The target is an RNA polymerase sigma-70 region 2 domain-containing protein from Bacteroidota, possibly just one domain of it. Its site is a mostly helical surface mixing basic, polar and aromatic side chains.

Target sequence: MSYNSRYHHTAVQLQEEHLIIEAAKADPNNFAPLYDKYYKQIFGYLYQRMEDKDTAFDLTSQVFLKALTNLSKYEFKGVPFASWLYRIAHSELMQLFREQKINVVSMRILAT

Starting antibody Fv: VH: EVQLVESGGGLVQPGGSLRLSCAASGFTLSDNLMSWVRQAPGKGLEWVSVIYLEDGTEYADSVKGRFTISRHNSKNTLYLQMNSLRAEDTAVYYCARDTKKGLVWGQGTTVTVSS VL: DIVMTQSPSFLSASVGDRVTITCRASQGIDDFLAWYQQKPGKAPKLLIYAASRLESGVPSRFSGSGSGTEFTLTISSLQPEDFATYYCQQEYELFPPTFGQGTKLEIK

In silico complex, binder last:
């Protein structure tokens, strides 16, 4: 059995997700289908890069909060919604690494 | 040990089709962002496509509508279906795992598109 | 997209030389930069990540430095196995991953 068709978005699938996104822009209560669809994979992406499950849960929550509060800024112009979410997740992860690096540098300066 | 082994490259005429495979071992492929990256003879590295963990794909503009990235989870194998091939698609195609340190590369498979 | 520009594109050097390769980003990318080594007929191999951190198994003669927009890969004493092409890659934006055009290091 091939997974080719399962991971290739059709024009119909993209149109239906687009309608859900537009409904969620008008009313945040309509965001739940997007959250349910993408939560597990965003968590998996972040957990793969974290050593701490609780931190990955916190970052995942922050990703979806940021996605919801900035949803009006999302425009489908060649950037699928999944790609936008992964970019938000990546940005949150990079911010965390920057904060952790600052703390590590401070500890090393004090110890030397 | 983590390994990525590409196969399915070969000689094909313009307008033809080819399917590339990437067998993964040492990790679960569906838990990772996986990409195809290509390198034309004597040229640099060019990203081609990514598949996300459960859903969604993204393509470089140069291959949109012609190439399809996919995977088979029980086989732990990534695929690239290449249709309507052009001379400029001639390259070594690498499978790559996106990690927090950077990309982990397979050995590559060569695609030659020539009349 | 973040454009990565390497210099020089080509470098001729002798065994034992100190070699420096530069990578410039079109915008600030903090220290989210990787360096790869590629030998003819082989896949790229990760050398440096986070601008300055050596990947496991990479000889200590390799070092990386820089942040923001300017980055340097240095080989302190060139060995015969170091003749290869070197690429930088930004890790700041997820997609598309963008690479420098490469620096080919050849024996003099």
């Amino acid at each position: 059995m091939s997974y080719n068709s399962r991971y290739h978005h059709t024009a119909v699938q993209l149109q239906e997700e687009h309608l859900i996104i537009e409904a969620a822009k008008a009313d945040p209560n309509n965001f739940a289908p997007l959250y349910d669809k993408y939560y597990k994979q965003i968590f998996g992406y972040l957990y793969q890069r974290m050593e701490d499950k609780d931190t990955a849960f916190d970052l995942t929550s922050q990703v979806f909060l940021k996605a919801l509060t900035n949803l009006s800024k999302y425009e489908f112009k060649g950037v699928p919604f999944a790609s936008w979410l992964y970019r938000i997740a990546h940005s949150e992860l990079m911010q965390l690494f920057r904060e952790q690096k600052i703390n590590v540098v401070s500890m090393r300066i004090l110890a030397t | 040990e983590v390994q990525l082994v590409e196969s399915g490259g070969g000689l094909v005429q313009p307008g033809g089709s080819l399917r590339l495979s990437c067998a993964a071992s040492g990790f679960t492929l569906s838990d990772n962002l996986m990409s195809w990256v290509r390198q034309a003879p004597g040229k640099g590295l060019e990203w081609v496509s990514v598949i996300y963990l459960e859903d969604g794909t993204e393509y470089a503009d140069s291959v949109k509508g012609r190439f399809t990235i996919s995977r088979h989870n029980s086989k732990n194998t990534l695929y690239l279906q290449m249709n309507s091939l052009r001379a400029e698609d001639t390259a070594v195609y690498y499978c790559a795992r996106d990690t927090k340190k950077g990309l982990v590369w397979g050995q590559g498979t060569t695609v030659t598109v020539s009349s | 997209d973040i454009v990565m520009t390497q210099s020089p594109s080509f470098l001729s050097a002798s065994v034992g030389d100190r070699v420096t390769i530069t990578c410039r980003a079109s915008q600030g990318i903090d220290d989210f930069l990787a360096w790869y080594q590629q030998k003819p007929g082989k896949a790229p191999k990760l050398l440096i990540y986070a601008a300055s951190r050596l990947e496991s198994g990479v000889p200590s003669r390799f070092s990386g430095s820089g942040s923001g927009t300017e980055f340097t890969l240095t080989i302190s004493s060139l060995q015969p196995e170091d003749f290869a092409t070197y690429y930088c890659q930004q890790e700041y934006e997820l997609f598309p991953p963008t690479f420098g055009q490469g620096t080919k290091l050849e024996i003099k």

Positions are numbered sequentially along each chain, without an antibody numbering scheme. All structures and outcomes here are model predictions, untested by experiment.

Would light-chain F to W at position 32, with E to R at position 91, count as affinity-maturing? No, predicted affinity erodes sharply. In the starting design, light-chain F32 rests against target M94, and E91 makes a backbone hydrogen bond with target H90. This candidate cannot be placed reliably on the target, and neither substitution can be singled out.

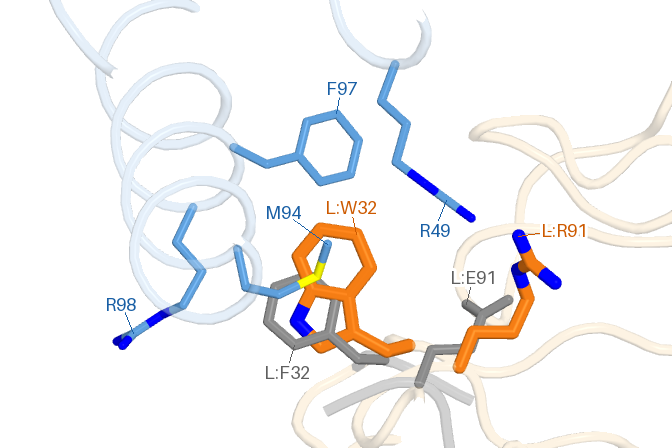
Light-chain F to W at 32 and E to R at 91 near target M94, F97 and R98, with old side chains gray, new ones orange and target residues blue. Throughout, dashed lines are the polar contacts of just the one model drawn; some don't hold up in repeat predictions, and the text doesn't count them.

Heavy-chain Y to R at position 52: keep or toss? Toss; modelled binding is far worse. The tyrosine, in CDR-H2, hydrogen-bonds to target S83 and lies against S83 and Y86. Arginine yields no dependable pose, perhaps because a flexible, charged chain cannot replace that flat ring.

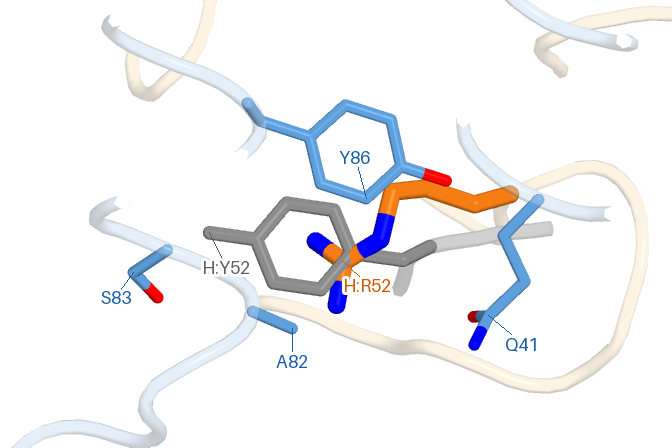
Heavy-chain Y to R at 52, near target S83 and Y86.

Does a candidate with heavy-chain D to P at position 55 and light-chain F to L at position 95 retain less affinity than the running best? Yes, it is predicted to retain less. Proline gives up the aspartate's hydrogen bond to target H9 and salt bridge to K37, merely grazing the surface. Leucine preserves a backbone hydrogen bond with target R87 and adds packing there. The lost polar contacts are the likelier cause, though the pairing prevents certainty.

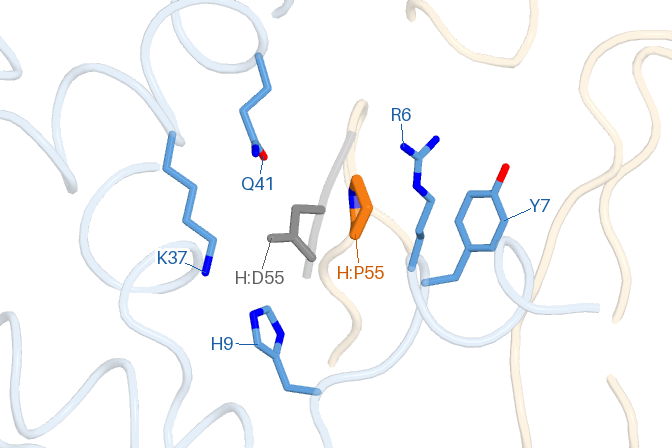
Heavy-chain D to P at 55, near target H9 and K37.

Is this binder improved by heavy-chain D to H at position 55 and light-chain D to E at position 30? It appears not; computed binding worsens greatly. The aspartates form salt bridges with target K37 and R98, respectively. Histidine drops the negative charge and glutamate extends its reach, but no trustworthy pose emerges to show which matters.

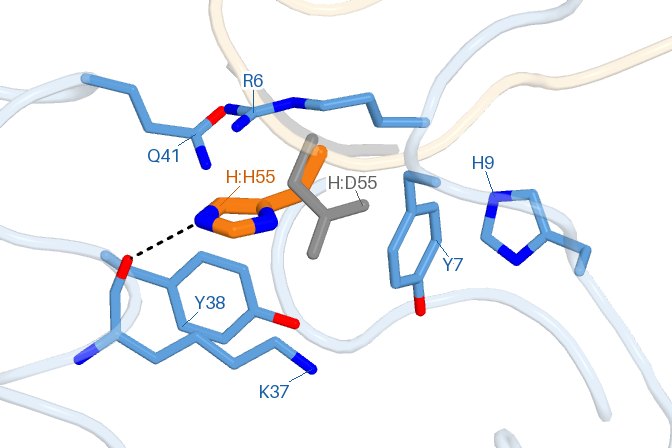
Heavy-chain D to H at 55, near target H9 and K37.

Do heavy-chain E to P at position 54 and D to T at position 55 undermine what the running best does well? Yes, severely, according to the prediction. Heavy-chain E54 normally leans on target Q41, while D55 engages target H9 and K37. The new pose is too uncertain to read; removing both acids or stiffening CDR-H2 with proline could be responsible.

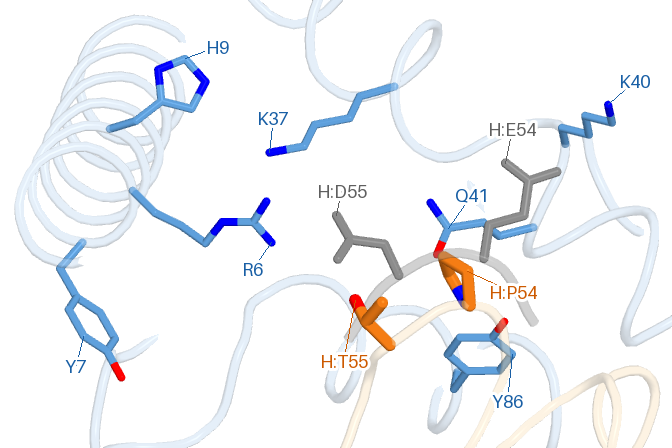
Heavy-chain E to P at 54 and D to T at 55, near target K37 and Q41.

How would binding shift with heavy-chain D to E at position 55 and light-chain D to S at position 31? It is expected to strengthen, making this candidate the running best. The longer glutamate keeps the salt bridge to target K37 but loses the hydrogen bond to H9. Serine surrenders a salt bridge to target K101 and only brushes it. These contacts do not explain the gain.

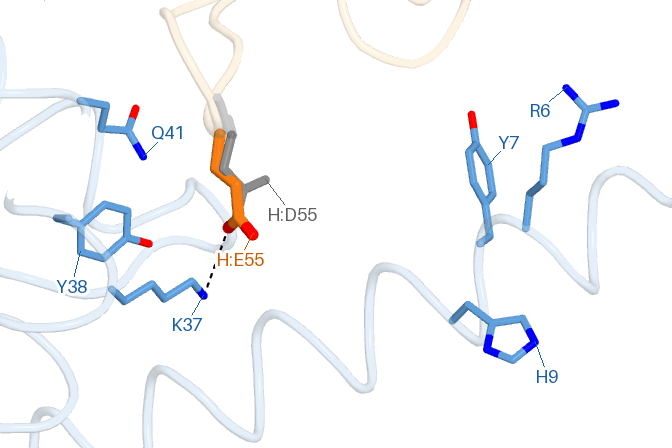
Heavy-chain D to E at 55, near target H9 and K37.

Would light-chain Y to E at position 92 mature affinity? Yes, predicted affinity rises, and the substitution joins the running best. This CDR-L3 position keeps its backbone hydrogen bond with target H90, and glutamate adds a salt bridge to target R98 that neutral tyrosine could not make. Light-chain D30 also gains one with target K101. An extra acid seems to suit this basic patch.

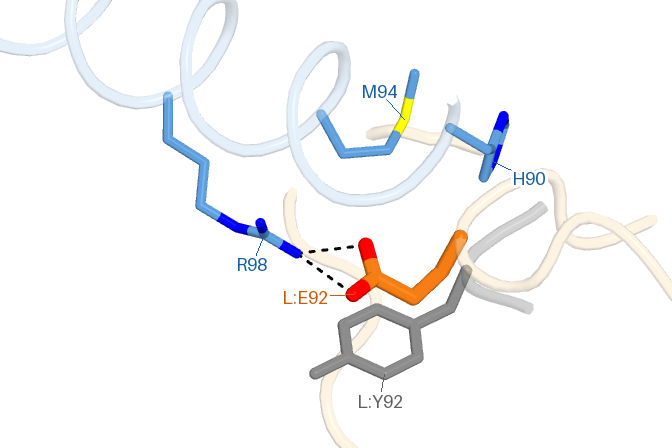
Light-chain Y to E at 92, near target H90 and R98.

Heavy-chain D to L at position 31 with Y to I at position 52: keep or toss? Toss; predicted binding falls steeply. Leucine retains the backbone hydrogen bond to target Q48. Isoleucine still touches target S83 and Y86, but loses A82 and, lacking a hydroxyl, the hydrogen bond to S83. Neighboring heavy-chain L53 also loses its backbone bond with target Y86. Taken with the arginine result, this suggests the tyrosine matters, although position 31 may contribute.

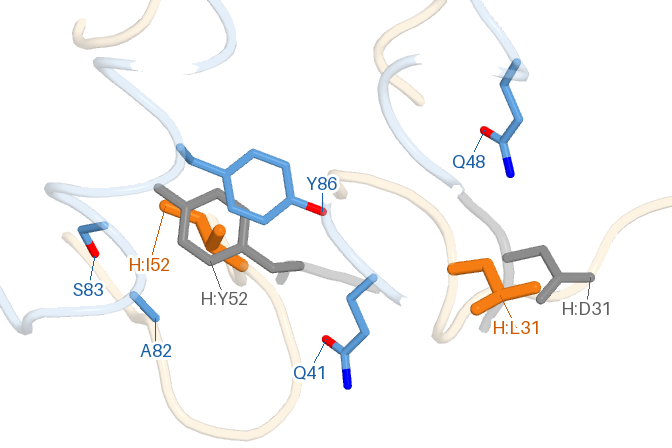
Heavy-chain D to L at 31 and Y to I at 52, near target Q48, S83 and Y86.

Does light-chain E to R at position 91, with F to L at position 95, leave less affinity than the running best has? No, it is predicted to hold more, and both are carried forward. Arginine maintains the backbone hydrogen bond with target H90. Leucine trades a backbone bond with target R87 for packing against it, while light-chain D30 loses its salt bridge to target R98. The contacts offer no clear explanation. Each substitution appeared earlier in a losing pair, so its partner or the surrounding sequence evidently matters.

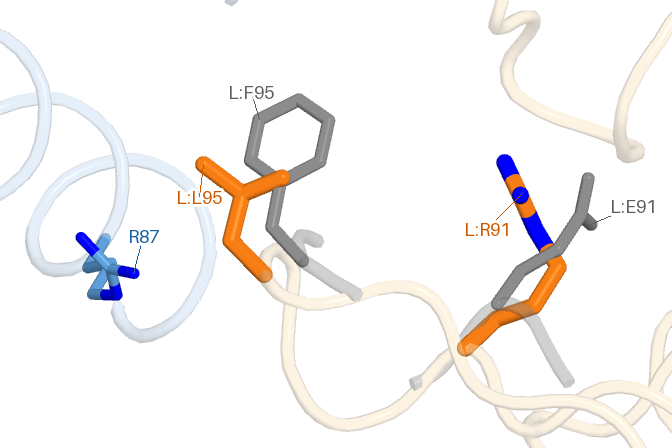
Light-chain E to R at 91 and F to L at 95, with target R87.

Is the binder improved by light-chain L to R at position 95? It appears not; modelled binding worsens. Where leucine nestles against target R87, arginine brings a second positive charge close, and repulsion is a plausible cause. Heavy-chain Y52 also loses its hydrogen bond to target S83.

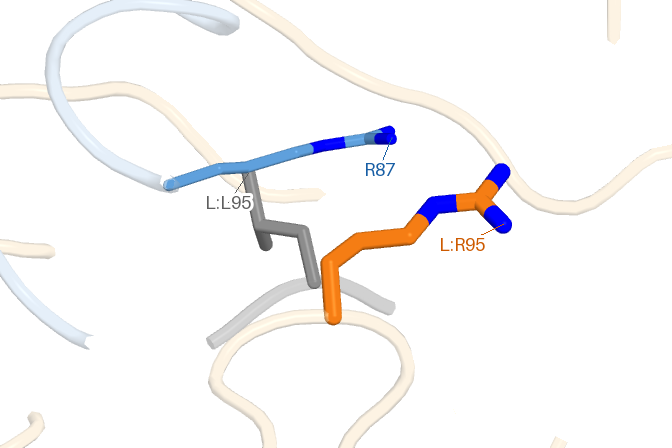
Light-chain L to R at 95, with target R87.

Do heavy-chain L to I at position 29 and light-chain R to N at position 53 undermine the running best? No, predicted binding keeps pace, and the running best stands. These positions, in CDR-H1 and CDR-L2, make no lasting target contact before or after.

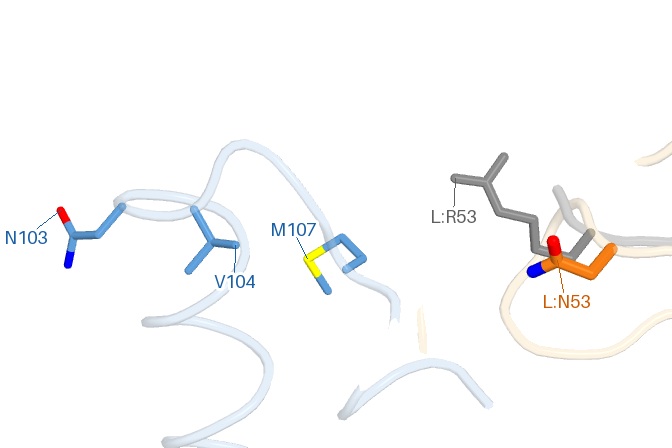
Light-chain R to N at 53, with target N103, V104 and M107.

How would binding shift with light-chain R to N at position 53 alone? It is expected to stay about level, so the substitution is left behind. Neither side chain engages the target steadily, which suggests the charge here is dispensable.

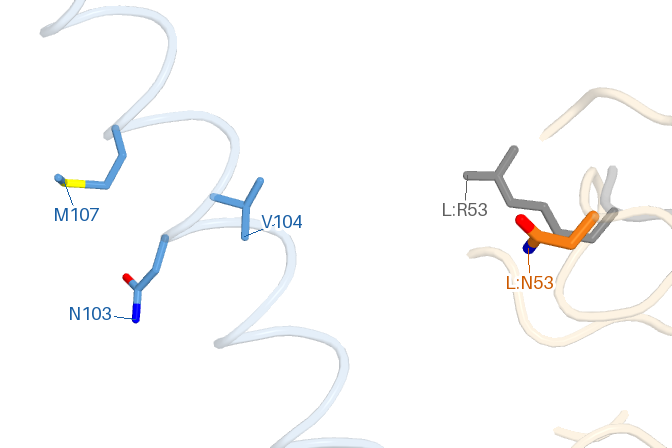
Light-chain R to N at 53 on its own, with target N103, V104 and M107.

Would heavy-chain L to V at position 53, with light-chain R to F at position 53, be affinity-maturing? No, computed affinity erodes. The heavy-chain leucine fits against target Q41, G44 and Y45. Shorter valine reaches only Q41 among these, though the backbone bond with target Y86 survives, and the pose shifts. The light-chain position still has no steady contact, so lost heavy-chain packing is the more probable cause.

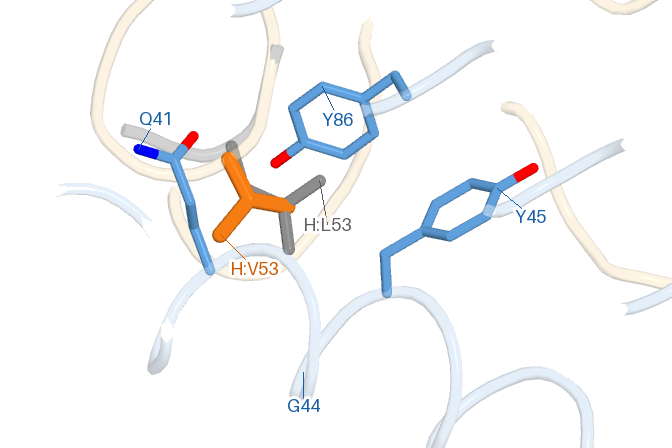
Heavy-chain L to V at 53, near target Q41, G44 and Y45.

Heavy-chain E to H at position 55 with light-chain D to E at position 30: keep or toss? Either; predicted binding is about the same, so the running best stays. By now heavy-chain E55 packs against target K37 and makes a backbone hydrogen bond with Q41, and histidine does likewise. Light-chain E30 adds a salt bridge to target R98 without net benefit. The same two residues fared far worse in the starting design, so context appears to count.

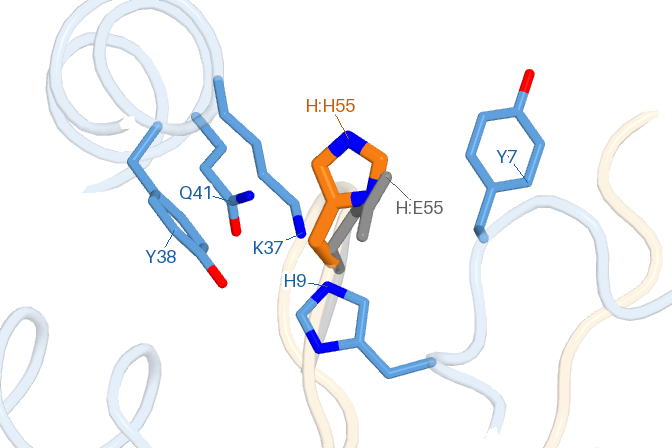
Heavy-chain E to H at 55, near target K37 and Q41.

Does heavy-chain L to I at position 29 alone retain less affinity than the running best? No, it is predicted to retain about the same, and is not adopted. Neither of these similar hydrophobic residues holds a target contact, and heavy-chain L53 loses its packing against target Q41 at no evident cost.

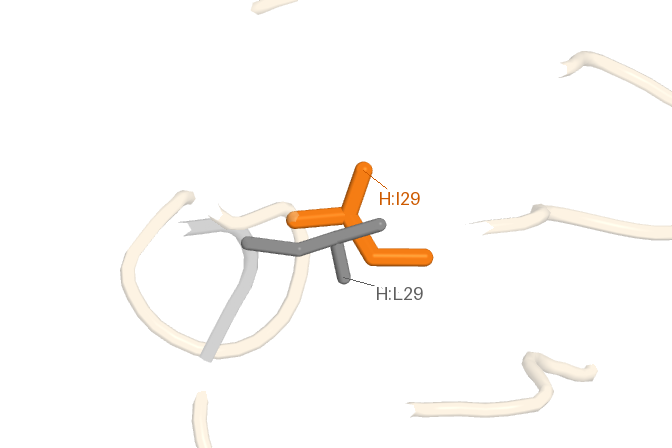
Heavy-chain L to I at 29, with no target residue close enough to draw.

The overall best combines heavy-chain D to E at position 55 with light-chain D to S at 31, E to R at 91, Y to E at 92 and F to L at 95. It is predicted to bind far better than the start, with a confidently modelled interface.

Final design: VH: EVQLVESGGGLVQPGGSLRLSCAASGFTLSDNLMSWVRQAPGKGLEWVSVIYLEEGTEYADSVKGRFTISRHNSKNTLYLQMNSLRAEDTAVYYCARDTKKGLVWGQGTTVTVSS VL: DIVMTQSPSFLSASVGDRVTITCRASQGIDSFLAWYQQKPGKAPKLLIYAASRLESGVPSRFSGSGSGTEFTLTISSLQPEDFATYYCQQREELLPPTFGQGTKLEIK

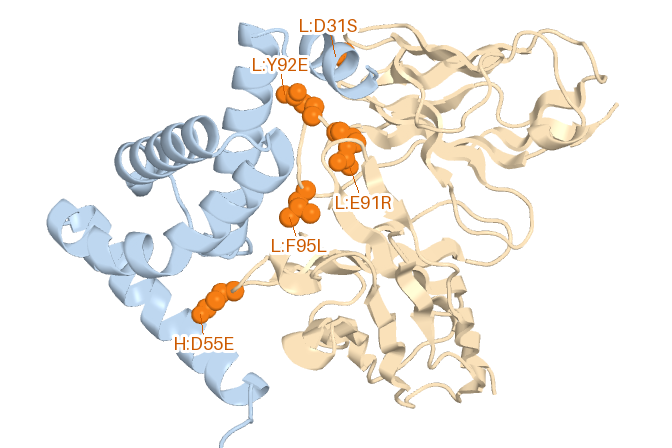
The final complex, with the target pale blue, the binder pale orange and side chains that differ from the start as orange spheres.

What does this target want from a binder? The predictions favor tyrosine at heavy-chain 52, packing and hydrogen-bonding around target S83, and leucine at heavy-chain 53, reaching target G44 and Y45. On the light chain, they favor glutamate at 92, facing target R98, and an uncharged, hydrophobic residue at 95, against target R87.

Heavy-chain E58, D98 and K100 pair with target R87, R49 and E51, respectively, and light-chain L94 covers target Y86 and H90, though none of these is varied. Light-chain F32 lies over target M94, F97 and R98. Heavy-chain 55 is sensitive to context, while heavy-chain 29 and light-chain 53 appear to offer little. The predictions argue against replacing heavy-chain Y52, shortening heavy-chain L53 or putting positive charge beside target R87, and, more tentatively, against proline at heavy-chain 54 or 55.